# Mutating a nanobody against a Burkholderia PAAR protein

The target, from a PAAR domain-containing protein of *Burkholderia contaminans*: MQDIVCEGDMTDHGGVVMQGFANSDLNGRKIAGLGHLVSCPKCKGVFPIAEGSPSYDIDGVPVALHNMKTSCGASLIAGGSHGSVG

The starting nanobody: QVQLVESGGGSVQAGGSLRLSCAASGNVRALKEMGWFRQGPGKEREGVASISLRDGSTYYTDSVKGRFTISQDNAKNTIYLQMNSLKPEDTAMYFCAGLVVNAWGVLEPNIYLYWGRGTQVTVSS

Backbone model:
């Protein structure tokens, strides 16, 4: 079981997930997916989420899960332990 | 998820024209913006032009304004780059790139997840 990443969640580079699906949310925060943008102060830029769930998607775009990577190598940290796929 | 394939590159003399094409396949419905980037010898990849696939809005880097035109054919999931009045400094590998979010003309390569393999454009004097 892996927790779903949402807009506002952090990375282990101190970054923040900046975007999520417009019409899909979890506890009032937009669900994030493959290709959604993440700020990164360590890498000094904005980078897309580069991994996604093999099993769950929204409109064909895989949902992002805890510990998946951005293109700069940061690991996504799902906020709390409250949302998951399964 | 999305595959991008460029075509139309080649060699041309200064002042000439070329038209590049980029066909998208796979989960094309996820794409919201596409663009063209280029990388010259010994240079970093830089943005050239982008287009919003929903409303057709276009954006250009200053060095190509008035010479290059980005366009789309949504029925074919294809974008084009018409390059006119080509100069030797336009020589580069040209890459097609795709976004699943709107960036509204931010031509920063780091935000793009999907990339083609590139097509070479060589402009001789």
């Amino acid at each position: 079981m892996q927790d779903i990443v949402c807009e506002g969640d952090m990375t282990d580079h101190g970054g923040v997930v900046m975007q999520g699906f417009a019409n899909s949310d979890l506890n009032g925060r937009k669900i994030a997916g493959l290709g959604h943008l993440v700020s990164c102060p360590k890498c000094k830029g904005v980078f897309p989420i580069a991994e996604g769930s093999p099993s769950y998607d929204i409109d064909g775009v895989p949902v992002a899960l805890h510990n998946m990577k951005t293109s700069c190598g940061a690991s996504l940290i799902a906020g709390g332990s409250h949302g998951s796929v399964g | 998820q999305v595959q991008l394939v460029e075509s139309g590159g080649g060699s041309v003399q200064a002042g000439g024209s070329l038209r590049l094409s980029c066909a998208a396949s796979g989960n094309v419905r996820a794409l919201k913006e596409m663009g063209w980037f280029r990388q010259g010898p010994g240079k970093e990849r830089e943005g050239v032009a982008s287009i919003s696939l929903r409303d057709g809005s276009t954006y250009y880097t200053d060095s190509v304004k008035g010479r290059f035109t980005i366009s789309q054919d949504n029925a074919k999931n294809t974008i084009y780059l018409q390059m006119n009045s080509l100069k030797p400094e336009d020589t580069a590998m040209y890459f097609c790139a795709g976004l699943v979010v709107n960036a509204w003309g931010v031509l920063e390569p780091n935000i793009y997840l999907y990339w083609g393999r590139g097509t070479q454009v060589t402009v001789s004097s």

The site comprised target strand residues G35–L37 and V46–I49 and nearby loops. The nanobody engaged it mainly through CDR3, its third binding loop: V100 lay against target G35, V101 against Q19, H36 and L37, N110 against F47, I111 against L37 and V46, and L113 against L34, G35, P48 and A50. In CDR1, N27 hydrogen-bonded to the backbone of target G60, while framework Q1 met target L34 and P62.

All structures and binding effects described here were computed, and none was measured. Each mutant was built on, and compared with, the best design so far, called the template.

## 1. I111L+L113I

Swapping these CDR3 residues, I111L+L113I, ranked far lower than the starting template. The originals had covered a largely hydrophobic patch including target L34, L37, V46 and P48, but the mutant could not be placed reliably. Leucine and isoleucine differ only in branching, so shape probably mattered at one or both positions.

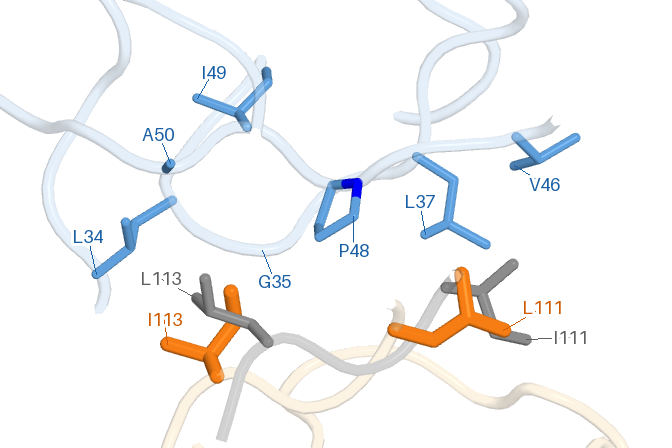
I111L+L113I beside target L34, L37, V46 and P48, with old side chains gray, new ones orange and target residues blue. Throughout, dashed lines are the polar contacts of just the one model drawn; the discussion ignores those that don't recur across predictions.

## 2. S52R

S52R, in CDR2, left the ranking essentially unchanged and was not kept. Neither serine nor the much longer, positively charged arginine made lasting contact with the target.

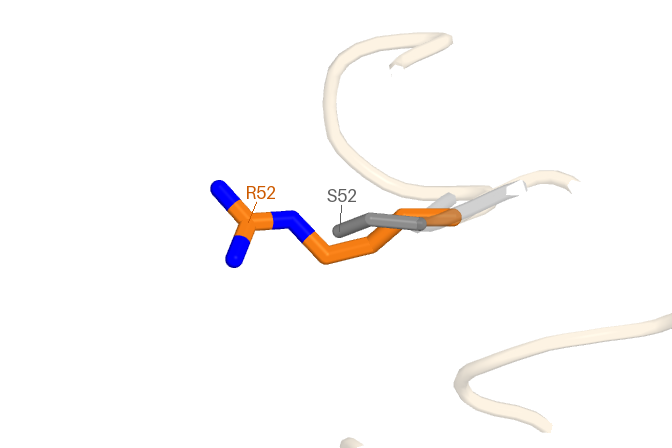
S52R, with no target residue near enough to draw.

## 3. W104E+V106S

The modelled interface improved with W104E+V106S, which became the template. Neither CDR3 position touched the target consistently, before or after, so contacts did not explain the gain. Polar side chains may have suited this stretch of loop better than hydrophobic ones, but the two mutations were not tested separately.

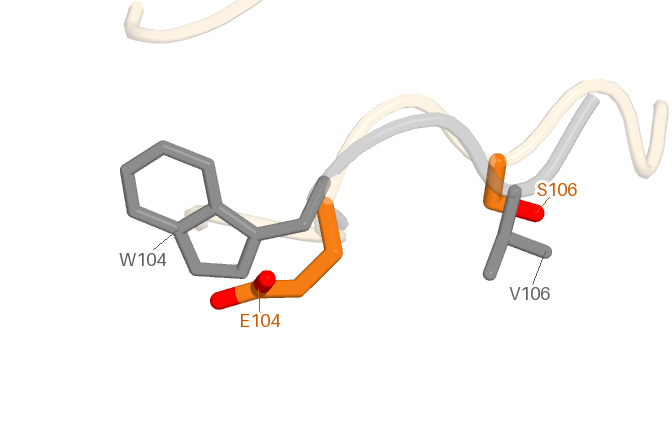
W104E+V106S, with no target residue within drawing range.

## 4. V100L

V100L ranked higher and was carried forward. Valine at this CDR3 position had rested on target G35, and leucine kept that contact while also reaching L34. Its extra carbon plausibly let it bury more hydrophobic surface.

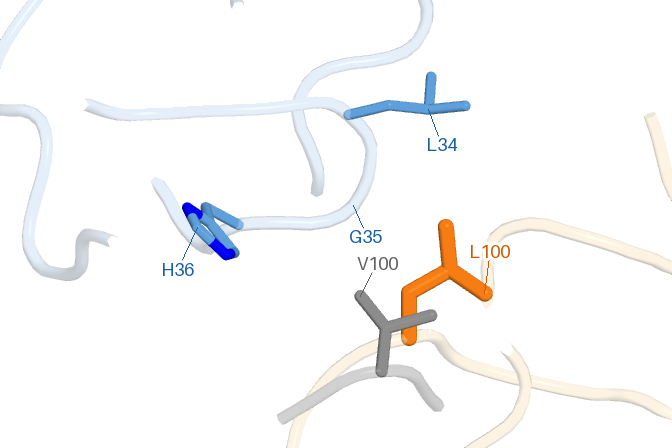
V100L beside target L34, G35 and H36.

## 5. N102D+I111H

With N102D+I111H in CDR3, the modelled interface deteriorated. Position 102 only grazed target Q19 in either form, and histidine still met target L37 and V46 as isoleucine had. A polar ring may have matched those aliphatic side chains poorly, although the new charge at 102 could also have contributed.

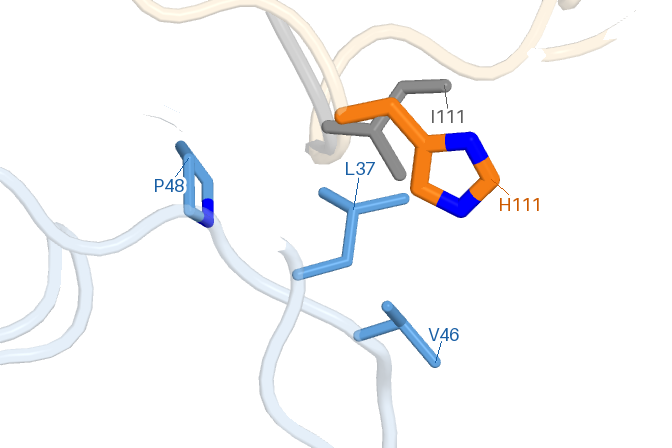
I111H beside target L37, V46 and P48.

## 6. L100R

L100R ranked far lower. Leucine had sat against target L34 and G35, whereas the arginine mutant had no dependable docked arrangement. A long, charged side chain was probably hard to accommodate on that nonpolar spot.

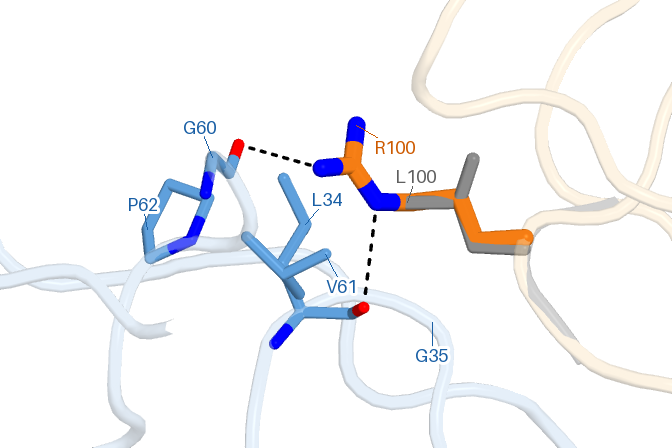
L100R with target L34, G35, G60, V61 and P62.

## 7. N110G

Removing a CDR3 side chain through N110G lowered the ranking. Asparagine had leaned on target F47, while glycine only skimmed V46, F47, P48 and S71. Lost packing against the aromatic ring, or a more flexible loop, could account for the decline.

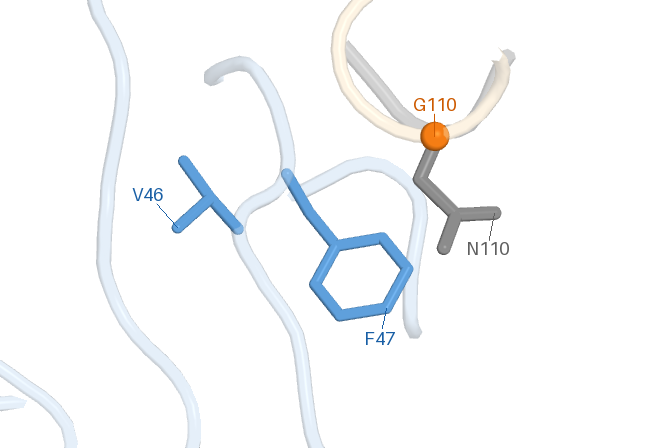
N110G next to target V46 and F47.

## 8. I111L+Y114P

The modelled interface deteriorated sharply with I111L+Y114P. In the template's CDR3, I111 had contacted target L37 and V46, and Y114 had brushed L34. The mutant's placement was too uncertain to assign contacts. Altered branching at 111 and proline's backbone constraint at 114 were both possible causes.

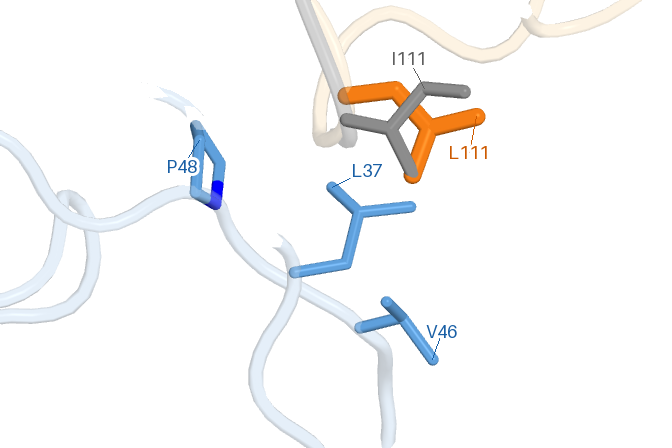
I111L alongside target L37, V46 and P48.

## 9. A30L+E33I+L99M

A30L+E33I+L99M ranked higher and became the template. In CDR1, alanine at 30 had scarcely reached target V61, whereas leucine settled against G60. Binder N27 meanwhile lost its hydrogen bond to the G60 backbone. Positions 33 in CDR1 and 99 in CDR3 made no persistent target contact in either form. The added packing may have helped, but this mutant did not isolate it.

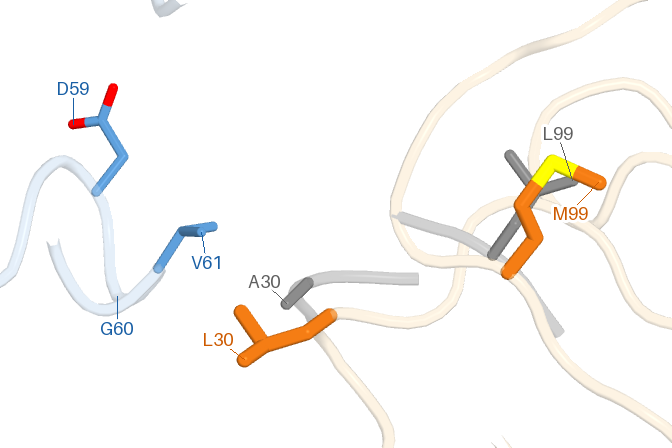
A30L and L99M, shown with target D59, G60 and V61.

## 10. I111L+Y112I+Y114F

The CDR3 mutant I111L+Y112I+Y114F ranked far below the template. Previously, I111 had lain on target L37 and V46, with Y112 and Y114 lightly touching target P48 and L34, respectively. No trustworthy complex emerged afterward. I111L had now appeared in three steep declines, which made it suspect, though it always came with other mutations.

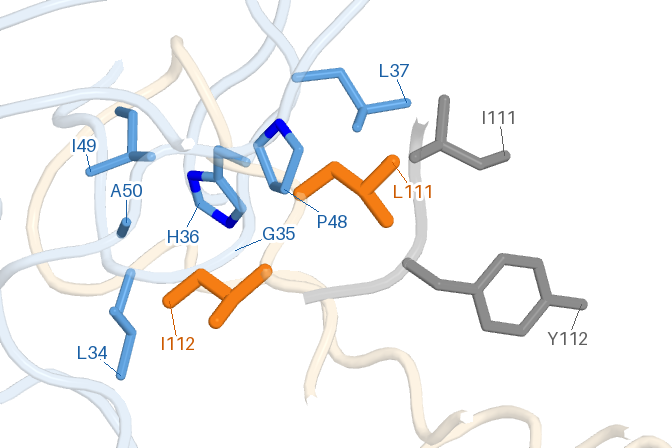
I111L and Y112I, overlaid on the earlier design's pose, with target L34, L37 and P48.

## 11. Y112D

On its own, Y112D made the modelled interface deteriorate severely. Tyrosine had made only glancing contact with target P48, yet the aspartate mutant could not be positioned with confidence. The ring may have supported the shape of CDR3, or a negative charge may have been unwelcome there.

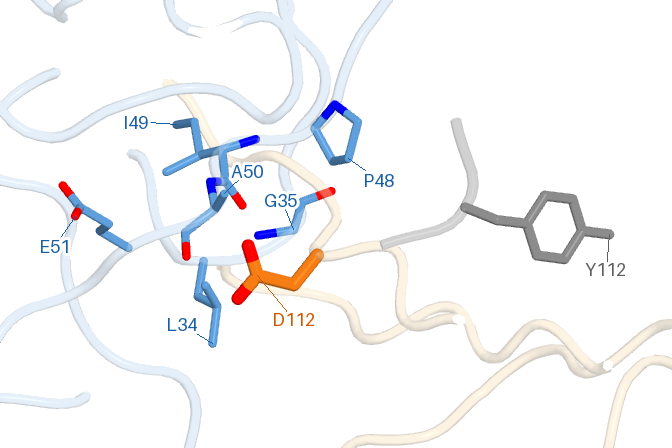
Y112D, superimposed on the earlier design's pose, with target P48, I49, A50 and E51.

## 12. R29N+L100I

R29N+L100I ranked lower. In CDR1, asparagine lost the faint contacts arginine had made with target D59 and G60. Isoleucine at 100 still met target L34 and G35. Either the shorter reach at 29 or the different branching at 100 might have been responsible.

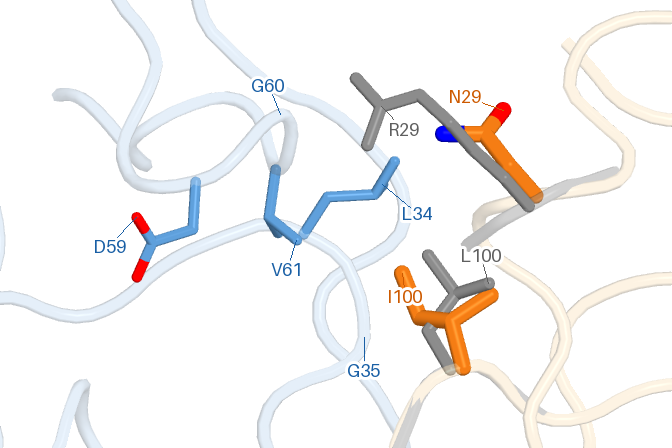
R29N+L100I with target L34, G35, D59 and G60.

## 13. L30Y

The modelled interface deteriorated when L30Y was introduced into CDR1. Tyrosine retained leucine's contact with target G60 and added V61, so lost contact was not the explanation. Its bulky, rigid ring or polar hydroxyl perhaps fitted this target loop less comfortably.

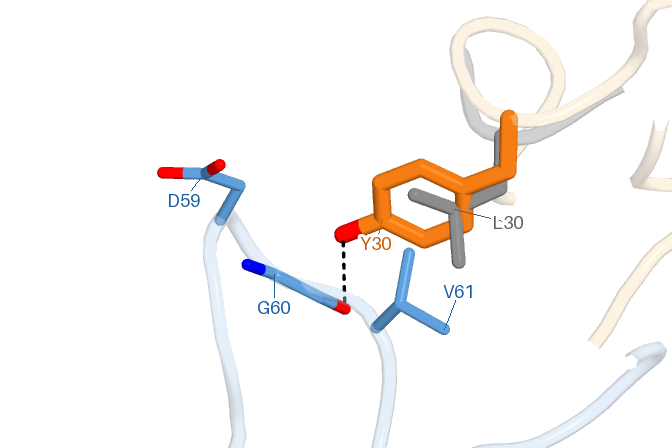
L30Y beside target D59, G60 and V61.

## 14. M99L

M99L, restoring the original CDR3 residue, improved the modelled interface and was kept. Neither side chain engaged the target steadily, but binder L30 gained contact with target V61, suggesting an indirect effect on loop positioning. The gain in mutant 9 therefore probably came from A30L, E33I or both.

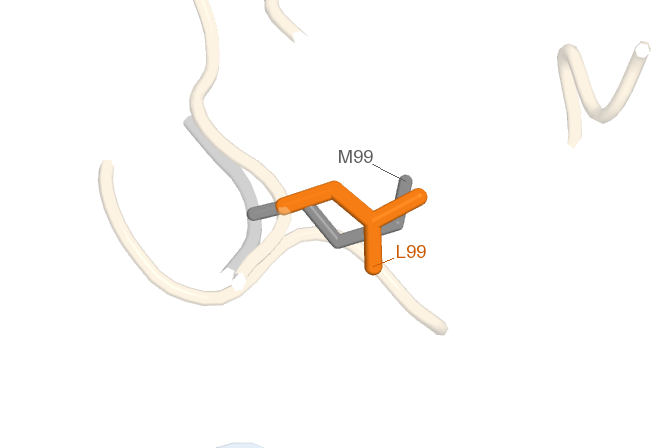
M99L, with no target residue close enough to show.

## 15. N110S+Y114D

A far lower ranking followed N110S+Y114D in CDR3. Serine stayed against target F47 and added a hydrogen bond to the V46 backbone, and binder L30 gained contact with target G60. Aspartate lost tyrosine's light touch on target L34. Replacing an aromatic ring with a charge may have outweighed the new contacts, although serine could not be cleared of blame.

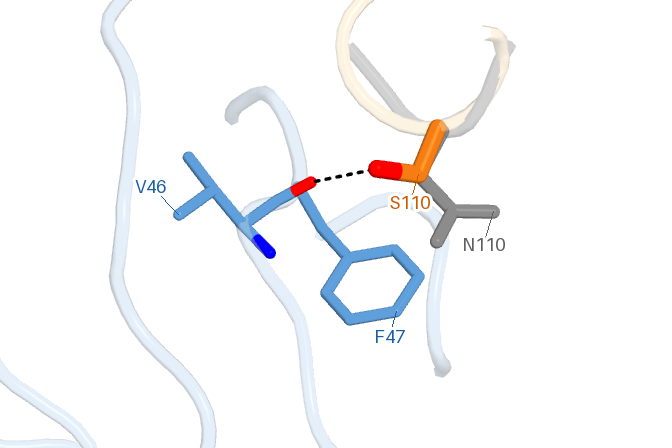
N110S beside target V46 and F47.

## 16. N27K

N27K ranked lower than the template. This CDR1 asparagine had by now only a marginal contact with target G60, and lysine held no stable contact at all. Binder Q1 gained packing against target L34. These small shifts offered no firm explanation.

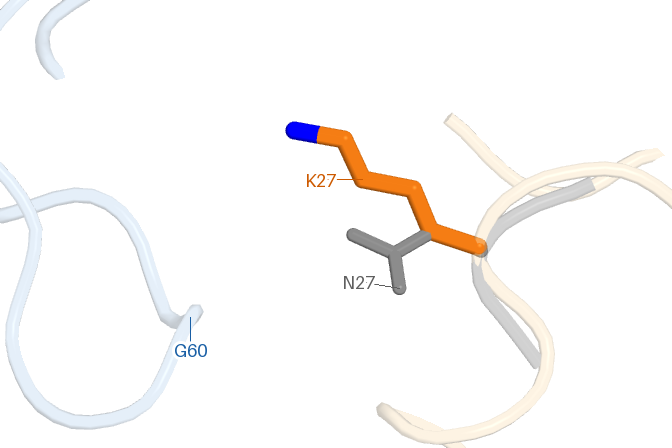
N27K near target G60.

## 17. L100V

Reverting to valine with L100V made the modelled interface deteriorate greatly. The shorter side chain kept target G35 but no longer reached L34. This mirrored mutant 4 and strengthened the inference that leucine's reach was valuable.

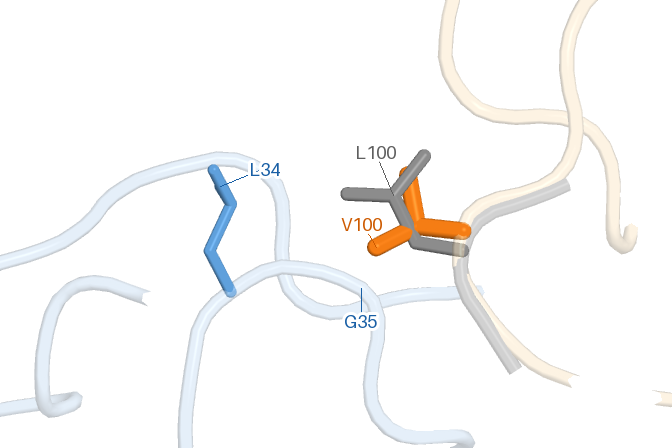
L100V beside target L34 and G35.

## 18. N110L+Y112D

N110L+Y112D ranked far lower. In the template's CDR3, N110 had rested on target F47 and Y112 had grazed P48, but the mutant had no reliable binding geometry. Y112D alone had done the same on an earlier template, so little could be learned about leucine at 110.

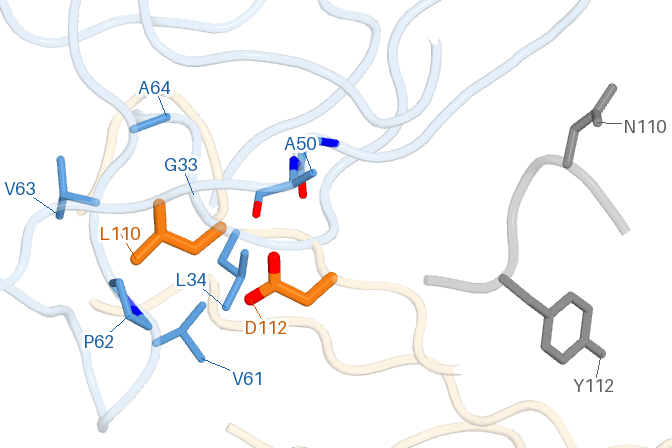
N110L+Y112D, laid onto the earlier design's pose, with target L34, I49, A50, V61 and P62.

## The final design and what the predictions favor

Mutant 14 was the best overall. It carried A30L+E33I+V100L+W104E+V106S, ranked far higher than the start and had a confidently predicted interface.

Its sequence: QVQLVESGGGSVQAGGSLRLSCAASGNVRLLKIMGWFRQGPGKEREGVASISLRDGSTYYTDSVKGRFTISQDNAKNTIYLQMNSLKPEDTAMYFCAGLLVNAEGSLEPNIYLYWGRGTQVTVSS

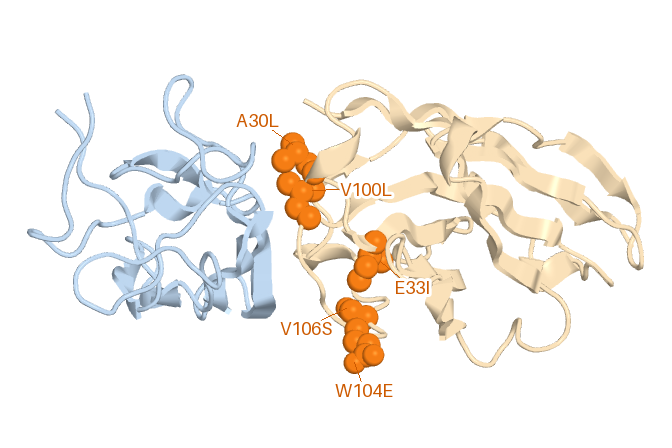
The final complex, with the target pale blue, the binder pale orange and side chains that differ from the start as orange spheres.

Against this target, the predictions favor aliphatic CDR3 side chains of the appropriate length and shape: L100 on target L34 and G35, V101 on Q19, H36 and L37, I111 on L37 and V46, and L113 on L34, P48 and A50. The clearest preference is for leucine at 100, over both valine and arginine. V101 was never varied, and I111 and L113 were changed only in combinations, all of which ranked lower. At binder position 110, asparagine against target F47 is favored over glycine.

CDR1 supplies a second contact area, with R29 hydrogen-bonded to the backbone of target D59 and L30, preferred over tyrosine, against target V61. Away from direct contact, the predictions favor leucine over methionine at binder position 99 and the polar pair E104 and S106.

The binder changes to avoid are arginine or valine at 100, aspartate in place of Y112 and, less certainly, leucine at 111 or replacement of Y114. For predicted binding, an added contact is no guarantee of a gain, and a residue that hardly meets the target can still be worth preserving.